Editing a nanobody against a Lysobacter glyoxalase-like protein

A glycine near the end of a helix marks this site: with no side chain, it leaves its backbone open to an approaching binder. It belongs to the target, a glyoxalase-like domain-containing protein from an unclassified Lysobacter, and the sequence shown may be just one domain of that protein. The binder is a nanobody (VHH). All structures and changes in binding described here are computed predictions, not measurements.

Target sequence: MTQLSAAAVMFVDNVDRISAFYRGVAAMTVVHADDEHVVLEAAGFQLIVHAIRYSDAGETTTYPLREDGCIKLCLPVSDIDTARSVAVGLGGELWPPEREWQARGVRVCDGRDPEGNVFQLRQSVS

Starting nanobody: EVQLVESGGGLVQAGGSLRLSCVASGITISDNILAWYRQPPGNERDWVATIVDSITYYADSVKGRFTVSRDNAKNTLYLQMNSLEPEDTATYYCWDANSYIWGQGTLVTVSS

Modelled complex:
Amino acid sequence: MTQLSAAAVMFVDNVDRISAFYRGVAAMTVVHADDEHVVLEAAGFQLIVHAIRYSDAGETTTYPLREDGCIKLCLPVSDIDTARSVAVGLGGELWPPEREWQARGVRVCDGRDPEGNVFQLRQSVS
Amino acid sequence: EVQLVESGGGLVQAGGSLRLSCVASGITISDNILAWYRQPPGNERDWVATIVDSITYYADSVKGRFTVSRDNAKNTLYLQMNSLEPEDTATYYCWDANSYIWGQGTLVTVSS
């Protein structure tokens, strides 16, 4: 019996850059890739990074923070401090430590990816 | 067991060059996200360069002077450092995002 994973599709300008970001920051693995999209997977969840417009790659060099998105990705990580350093190396950032919070044994930090999409990282504190 | 071992650090005059190596064991690095970081004395660890597949990224402070590359046959990550400045003095670390493993570090000292 085949089990389907929960998934989300994210439409982006640069599939390679965004997929590399989540591969590195959230330890996601590539399970499929072609010219138009990459499927990443972690913890039983798939993130499908899909091109908006393939021919427009490189037209936009700066991205405003997309604070008004109706859905925010929330991804588990083993170490937020390490992820913060990795995010810088992949063109994004995590918020400073004073903006972190903790609830129910989970340390939480928000950040932005290279195209200004807001996401969240969650780390178990045990 | 996964290990990353940096080498190639040392003392060099300003304007000189060094090539750092990071040899991986226990993993194959060909498809990994790999990076170099550095920690100046008494300071936080700073990002230097990242290689993802065939794409490379560099911190503004090293762009045009440093080149990251990998040799898949030798399972080794490299950092070629040219036009070194005293501000480049730091312990340099390699990082593998897939295993979340840091190397032990190699010290680079650039004298003026």
């Amino acid at each position: 019996m085949t089990q389907l994973s929960a998934a989300a599709v994210m439409f982006v300008d640069n599939v390679d850059r965004i997929s590399a970001f989540y591969r590195g920051v959230a330890a996601m693995t590539v399970v499929h890739a072609d010219d138009e999209h990459v499927v990443l997977e972690a913890a039983g969840f798939q993130l499908i990074v899909h091109a908006i417009r393939y021919s427009d790659a490189g037209e936009t060099t700066t991205y405003p923070l997309r604070e008004d998105g109706c859905i925010k990705l929330c991804l588990p990580v083993s170490d937020i401090d390490t992820a913060r350093s990795v995010a810088v190396g992949l063109g994004g950032e995590l918020w400073p430590p004073e903006r972190e919070w903790q609830a129910r044994g989970v340390r939480v930090c928000d950040g932005r990816d290279p195209e200004g999409n807001v996401f969240q990282l969650r780390q178990s504190v045990s | 067991e996964v290990q990353l071992v940096e080498s190639g650090g040392g003392l060099v005059q300003a304007g000189g060059s060094l090539r750092l190596s990071c040899v991986a064991s226990g993993i194959t690095i060909s498809d990994n996200i790999l990076a170099w970081y550095r920690q100046p004395p008494g300071n936080e660890r700073d990002w230097v360069a990242t290689i993802v597949d065939s794409i490379t990224y560099y911190a503004d402070s090293v762009k045009g002077r440093f080149t990251v590359s990998r040799d898949n046959a030798k399972n080794t990550l490299y950092l070629q450092m040219n036009s070194l400045e005293p501000e480049d003095t730091a312990t340099y670390y390699c990082w593998d995002a897939n295993s979340y493993i840091w190397g032990q570090g190699t010290l680079v000292t650039v004298s003026s």

Numbering runs sequentially along each chain and follows no antibody scheme. The site has two mostly helical stretches, the target's Asp16 to Gly24 and Thr82 to Gly91. The first is met by the nanobody's Asp31 and Ile33 in CDR1 and Val52 and Asp53 in CDR2. The second, which includes the open Gly89, is met by its Tyr37 and Trp47 in the framework, Thr50 in CDR2, and Trp95 and Tyr100 in CDR3. Each mutant is made from, and compared with, the current lead, which at first is the starting nanobody.

What follows from changing threonine 50 to leucine in CDR2? The mutant is less likely to bind, by the model, and is set aside. Thr50 hydrogen-bonds to the backbone of the target's Gly89, while the leucine mutant has no reliable placement on the target. Leucine is larger and has no hydroxyl, so a lost bond, crowding or both may be responsible.

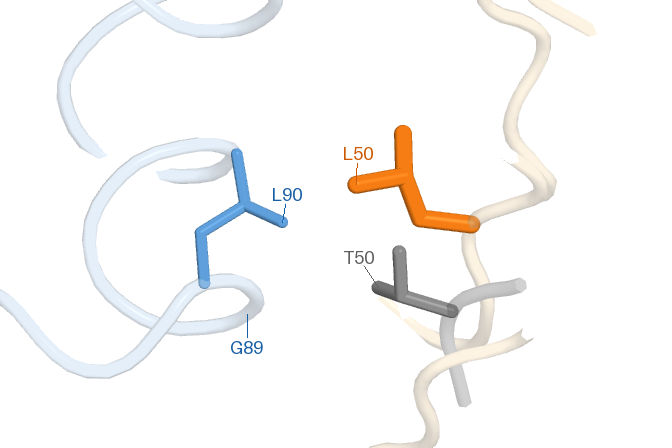
Threonine 50 to leucine beside the target's Gly89 and Leu90, with the old side chain in gray, the new one in orange and target residues in blue. Here and below, any dashes link polar atoms that lie close in one sampled model; a bond that most other predictions lack is treated as absent in the text.

How does the complex respond to valine 52 to aspartate, also in CDR2? This edit is predicted to destabilize it and is dropped. Val52 rests against the target's Ala20, and with aspartate the model cannot settle on a binding arrangement. A charged group probably pays a price for leaving water to lie beside a methyl group.

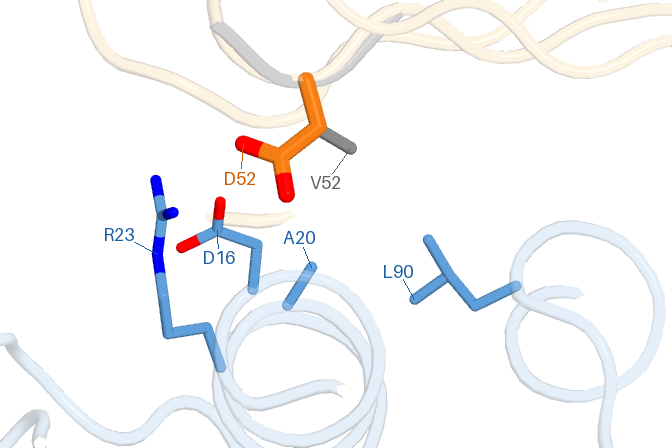
Valine 52 to aspartate, with the mutant laid onto the earlier design's pose, near the target's Asp16, Ala20, Arg23 and Leu90.

What does tyrosine 100 to lysine do in CDR3? The modelled interface improves, and this mutant becomes the current lead. Tyr100 hydrogen-bonds to the backbone of the target's Val25 and lies against its Ala27 and Thr82. Lys100 keeps the Thr82 contact and hydrogen-bonds to the target's Ser78 instead. Lysine may suit the spot because its flexible carbon chain can run along a surface while its amino group reaches a hydroxyl.

Other contacts shift too. The nanobody's Tyr57 now meets the target's Leu90, its Ile33 leaves the target's Ala20, and its Tyr37 loses a hydrogen bond to the backbone of the target's Val86. The gain may therefore partly reflect a resettling of the whole binder.

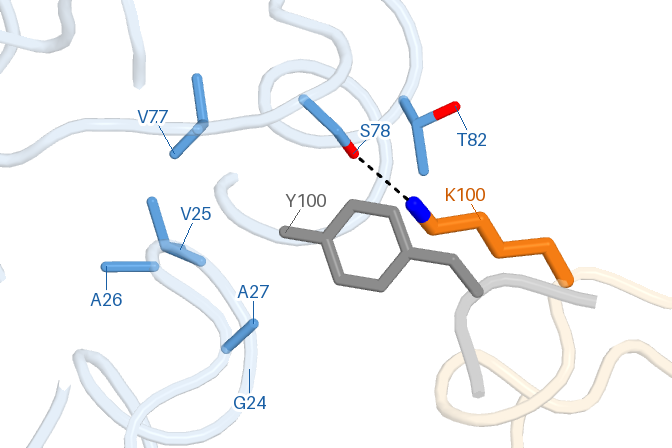
Tyrosine 100 to lysine among target residues including Val25, Ala27, Ser78 and Thr82.

How does asparagine 98 to aspartate fare in the same loop? Predicted binding is about the same, so the current lead stands. Asn98 has no lasting contact with the target, whereas Asp98 forms a salt bridge with the target's Arg23. However, the nanobody's Asp53 loses its own bridge to that arginine. Arg23 appears simply to exchange partners, which would explain why a new salt bridge brings no gain.

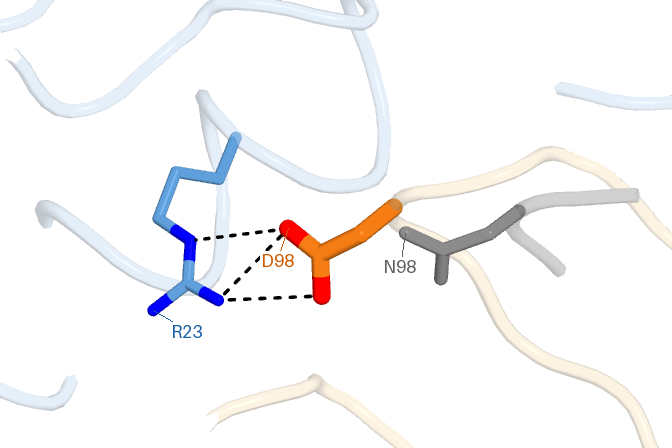
Asparagine 98 to aspartate beside the target's Arg23.

What is the effect of threonine 50 to arginine? The modelled interface deteriorates sharply, and threonine stays. In place of a complex with a hydrogen bond to the backbone of the target's Gly89, the model offers no trustworthy arrangement. Arginine can donate hydrogen bonds, but it is probably much too long for a space that threonine spans.

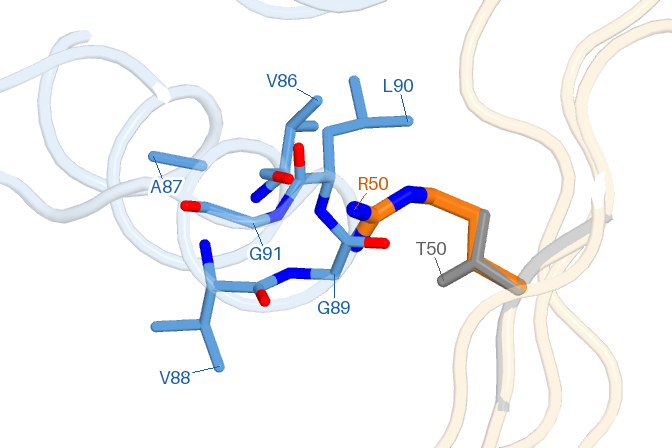
Threonine 50 to arginine, with the mutant laid onto the earlier design's pose, alongside the target's Val86 through Gly91.

What comes of aspartate 31 to threonine in CDR1? By the model, the mutant is about as likely to bind as the current lead, and it is not carried forward. Both side chains only graze the target's Arg23. The negative charge here seems to contribute little, despite the positive residue nearby.

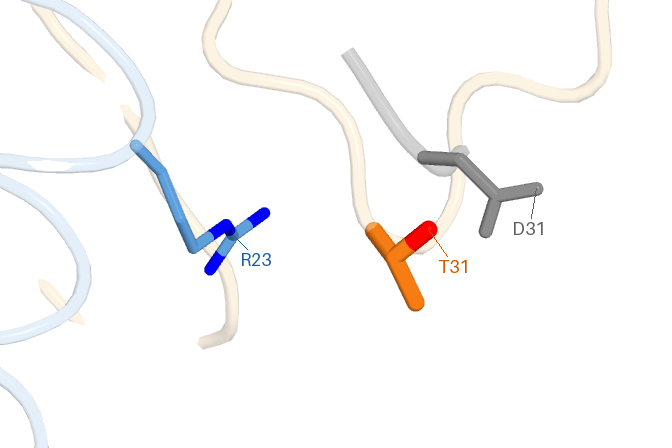
Aspartate 31 to threonine near the target's Arg23.

How does the model judge threonine 50 to glutamate? The edit is predicted to destabilize the complex greatly and is discarded. No dependable structure emerges to show what replaces the bond from Thr50 to the target's Gly89. Glutamate is longer and, when charged, cannot donate a hydrogen bond, so it would plausibly sit badly against the backbone carbonyls at the end of a helix.

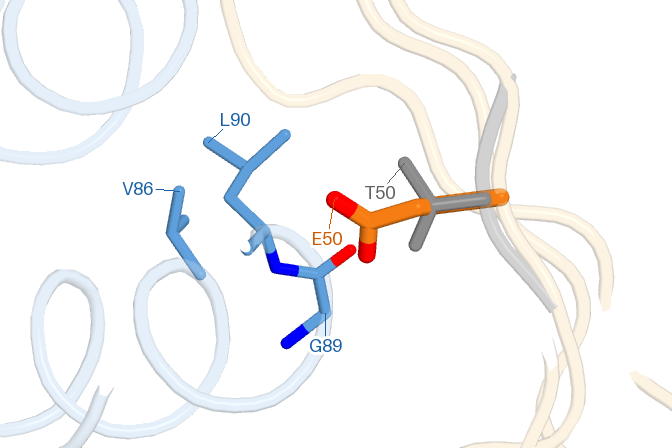
Threonine 50 to glutamate, with the mutant laid onto the earlier design's pose, near the target's Val86, Gly89 and Leu90.

And what of threonine 50 to proline? This mutant is far less likely to bind, by the model, and the current lead is unchanged. Its position on the target is again uncertain. Proline is compact, but it has no hydroxyl to offer the target's Gly89 and may distort the nanobody's own strand. Taken together, the leucine, arginine, glutamate and proline results suggest that this position needs both small size and a hydrogen-bond donor.

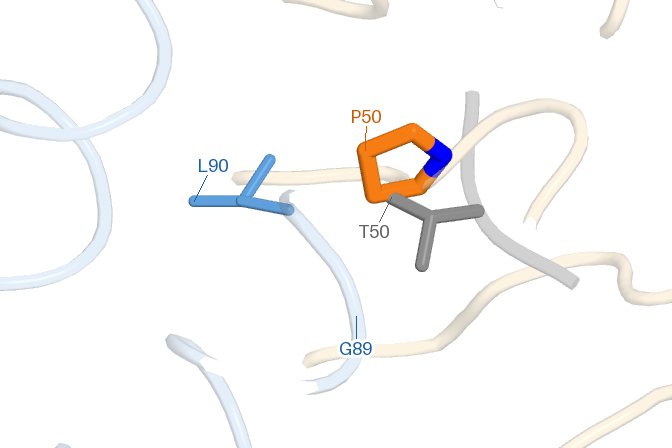
Threonine 50 to proline beside the target's Gly89 and Leu90.

What happens with tyrosine 57 to histidine in CDR2? The modelled interface deteriorates severely, so the edit is left behind. Tyr57 lies against the target's Arg17 and Leu90, and the histidine mutant cannot be placed with confidence. The smaller, more polar ring may give up that packing without supplying anything in return.

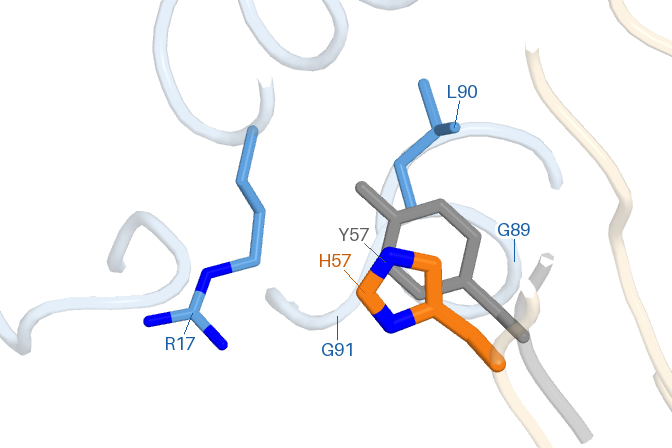
Tyrosine 57 to histidine near the target's Arg17, Gly89, Leu90 and Gly91.

What happens with tyrosine 57 to asparagine? This edit is predicted to stabilize the complex, and it joins Lys100 in the current lead. Asn57 trades the ring's contacts with the target's Arg17 and Leu90 for a hydrogen bond to the backbone of its Gly89. The gain comes even though the nanobody's Ile33 and Val52 ease away from the target's Arg23 and Ala20, respectively. Histidine can also donate a hydrogen bond, so the difference probably lies in geometry, with the small amide reaching the backbone in a way a rigid ring cannot.

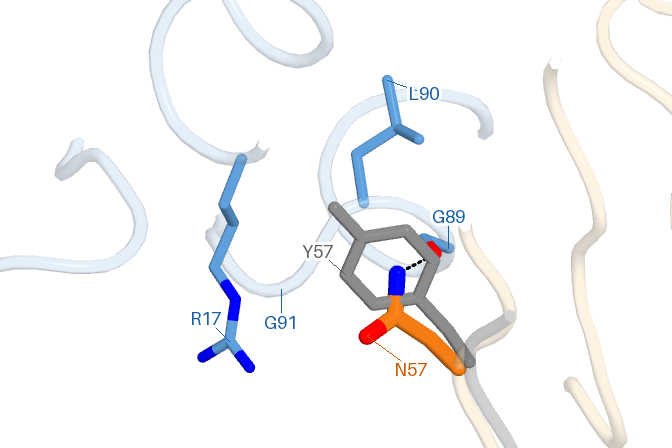
Tyrosine 57 to asparagine near the target's Arg17, Gly89, Leu90 and Gly91.

Where does aspartate 31 to glutamate leave the design? The modelled interface is essentially unchanged, and aspartate is retained. Glutamate carries the same charge one carbon farther out, yet like aspartate it only brushes the target's Arg23. The extra reach produces no salt bridge.

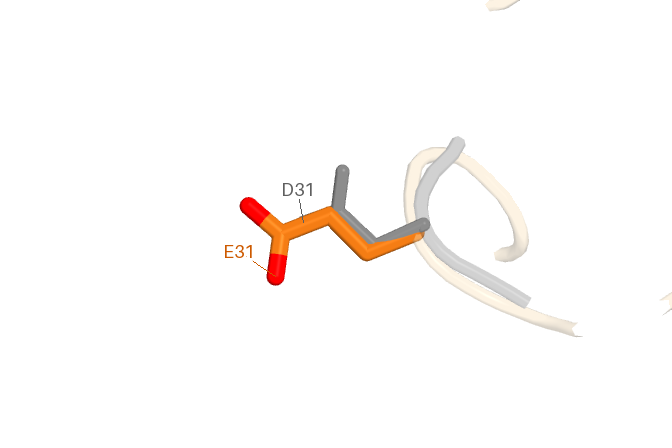
Aspartate 31 to glutamate, with no target residue close enough to be drawn.

What does aspartate 53 to proline do in CDR2? By the model, it makes the nanobody less likely to bind, and it is not kept. Asp53 forms a salt bridge with the target's Arg23, while Pro53 holds no steady contact. The nanobody's Ile55 also loses its packing against the target's Asp16. Removing the charge is a likely cause, though proline may reshape the loop as well, and this mutant cannot separate the two effects.

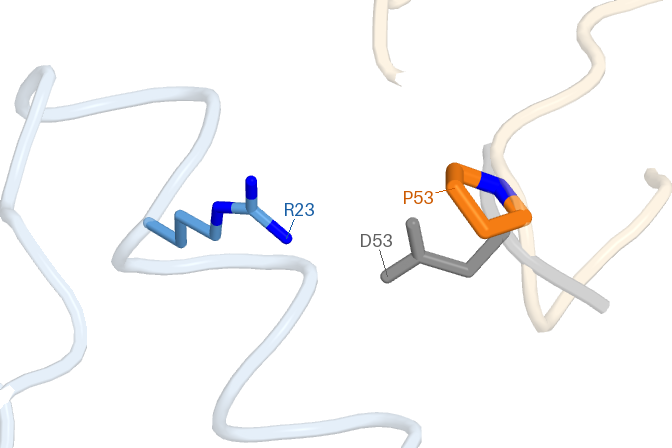
Aspartate 53 to proline beside the target's Arg23.

How does alanine 97 to serine fare in CDR3? The modelled interface deteriorates, and the current lead stands. Ala97 lightly touches the target's Thr82 and Val86, and Ser97 makes no persistent contact at all. A hydroxyl is presumably a poor match for the nonpolar side chain of Val86.

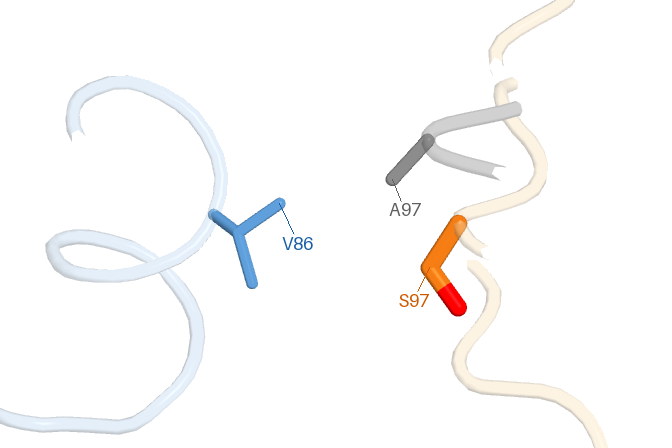
Alanine 97 to serine near the target's Val86.

What about alanine 97 to glycine? The edit is predicted to destabilize the complex and is dropped. Gly97 loses alanine's faint contacts, and the nanobody's Trp95 comes away from the target's Thr82, although its Val52 regains the target's Ala20. Glycine may loosen the loop, but together with serine it suggests that nonpolar surface at position 97 is useful.

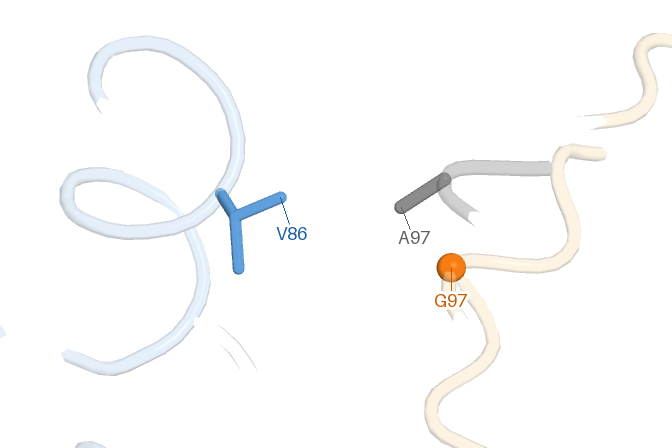
Alanine 97 to glycine near the target's Val86.

What follows from tryptophan 95 to isoleucine in CDR3? The mutant is less likely to bind, by the model, so tryptophan remains. Trp95 spreads over the target's Thr82, Ser85 and Val86, whereas Ile95 scarcely reaches Thr82. Both are hydrophobic, so what seems to count is the breadth of the indole ring, which can cover neighbouring turns of the helix.

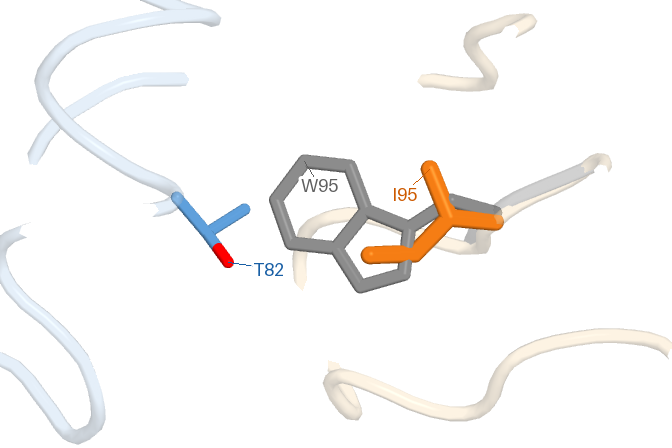
Tryptophan 95 to isoleucine, with the old binder laid onto the new pose, near the target's Thr82.

How does the complex respond to valine 52 to glutamine? Its predicted stability holds level, and the edit is not adopted. In the current lead, Val52 only skims the target's Ala20, Arg23 and Leu90. Gln52 settles against Leu90 and the nanobody's Asn57 packs against the target's Gly89, but its Ile55 loses the target's Asp16. These changes may cancel. Neutral glutamine is tolerated where aspartate is not, which hints that charge is the difficulty, although the two edits are made on different leads.

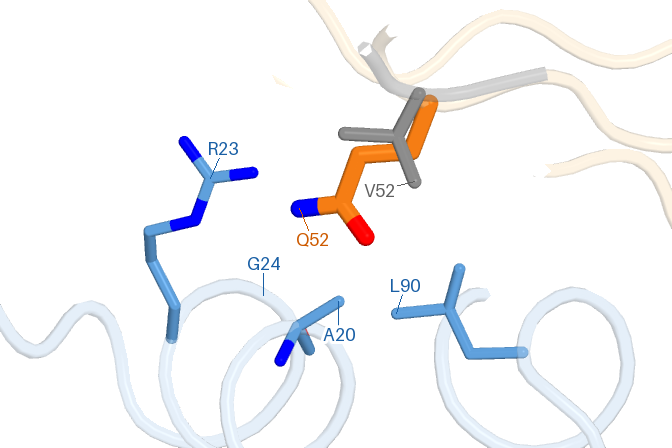
Valine 52 to glutamine among the target's Ala20, Arg23, Gly24 and Leu90.

What is the effect of alanine 97 to valine? The modelled interface improves greatly, and the mutant becomes the current lead. Where alanine makes only glancing contact, Val97 packs against the target's Val86. The nanobody's Ile33 and Val52 also recover their packing on the target's Arg23 and Ala20, respectively. Valine's branched side chain probably fills a nonpolar gap and helps seat the neighbouring loops. That reading also fits serine and glycine, which both offer a less hydrophobic surface than alanine.

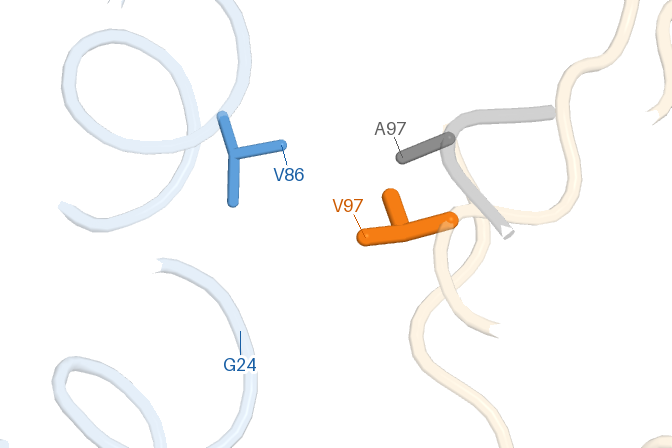
Alanine 97 to valine near the target's Gly24 and Val86.

What does aspartate 31 to threonine do on this lead? Once more, predicted binding hardly moves, and aspartate stays. Either residue now hydrogen-bonds to the target's Arg23 through its own backbone, which would explain why the side chain matters so little. The nanobody's Asn57 gains a hydrogen bond to the target's Arg17, but the contacts do not explain why this brings no benefit.

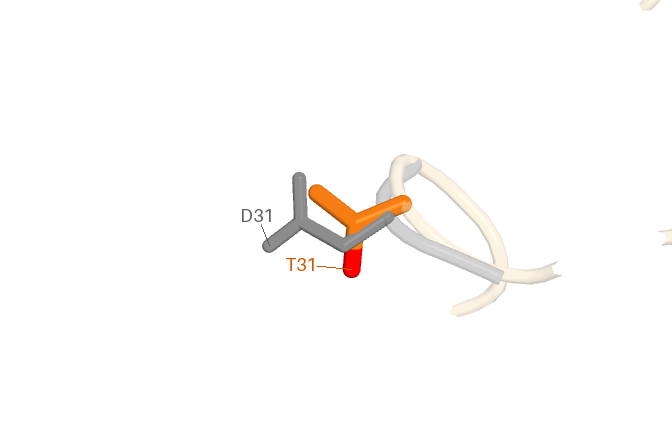
Aspartate 31 to threonine, with no target residue near enough to be drawn.

The best design overall carries tyrosine 57 to asparagine, alanine 97 to valine and tyrosine 100 to lysine. By the model, it is far more likely to bind than the starting nanobody, though confidence in its predicted interface is only moderate.

Final nanobody: EVQLVESGGGLVQAGGSLRLSCVASGITISDNILAWYRQPPGNERDWVATIVDSITNYADSVKGRFTVSRDNAKNTLYLQMNSLEPEDTATYYCWDVNSKIWGQGTLVTVSS

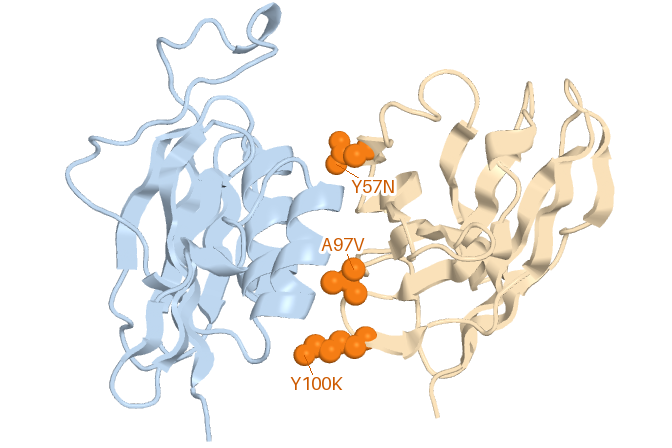
The whole final complex, with the target in pale blue, the binder in pale orange and the side chains that differ from the start as orange spheres.

The predictions favor a binder that meets the backbone of the target's Gly89 with short hydrogen-bond donors, Thr50 and Asn57. Along the same helix they favor well-fitted nonpolar side chains: the binder's broad Trp95 over the target's Thr82, Ser85 and Val86, and its branched Val97 against Val86. The framework's Tyr37 and Trp47 also contact this helix, though no edit tests them. Beyond it, the model prefers the binder's Lys100 reaching the target's Ser78, and its Asp53 paired with the target's Arg23. The binder's position 31 accepts threonine or glutamate, and its position 52 accepts glutamine.

The predictions argue against leucine, long charged residues or proline at the binder's position 50, aspartate at 52, proline at 53, histidine at 57, the smaller isoleucine at 95, and serine or glycine at 97. They also show no reward for an acid at 98 that merely takes over the existing salt bridge to the target's Arg23.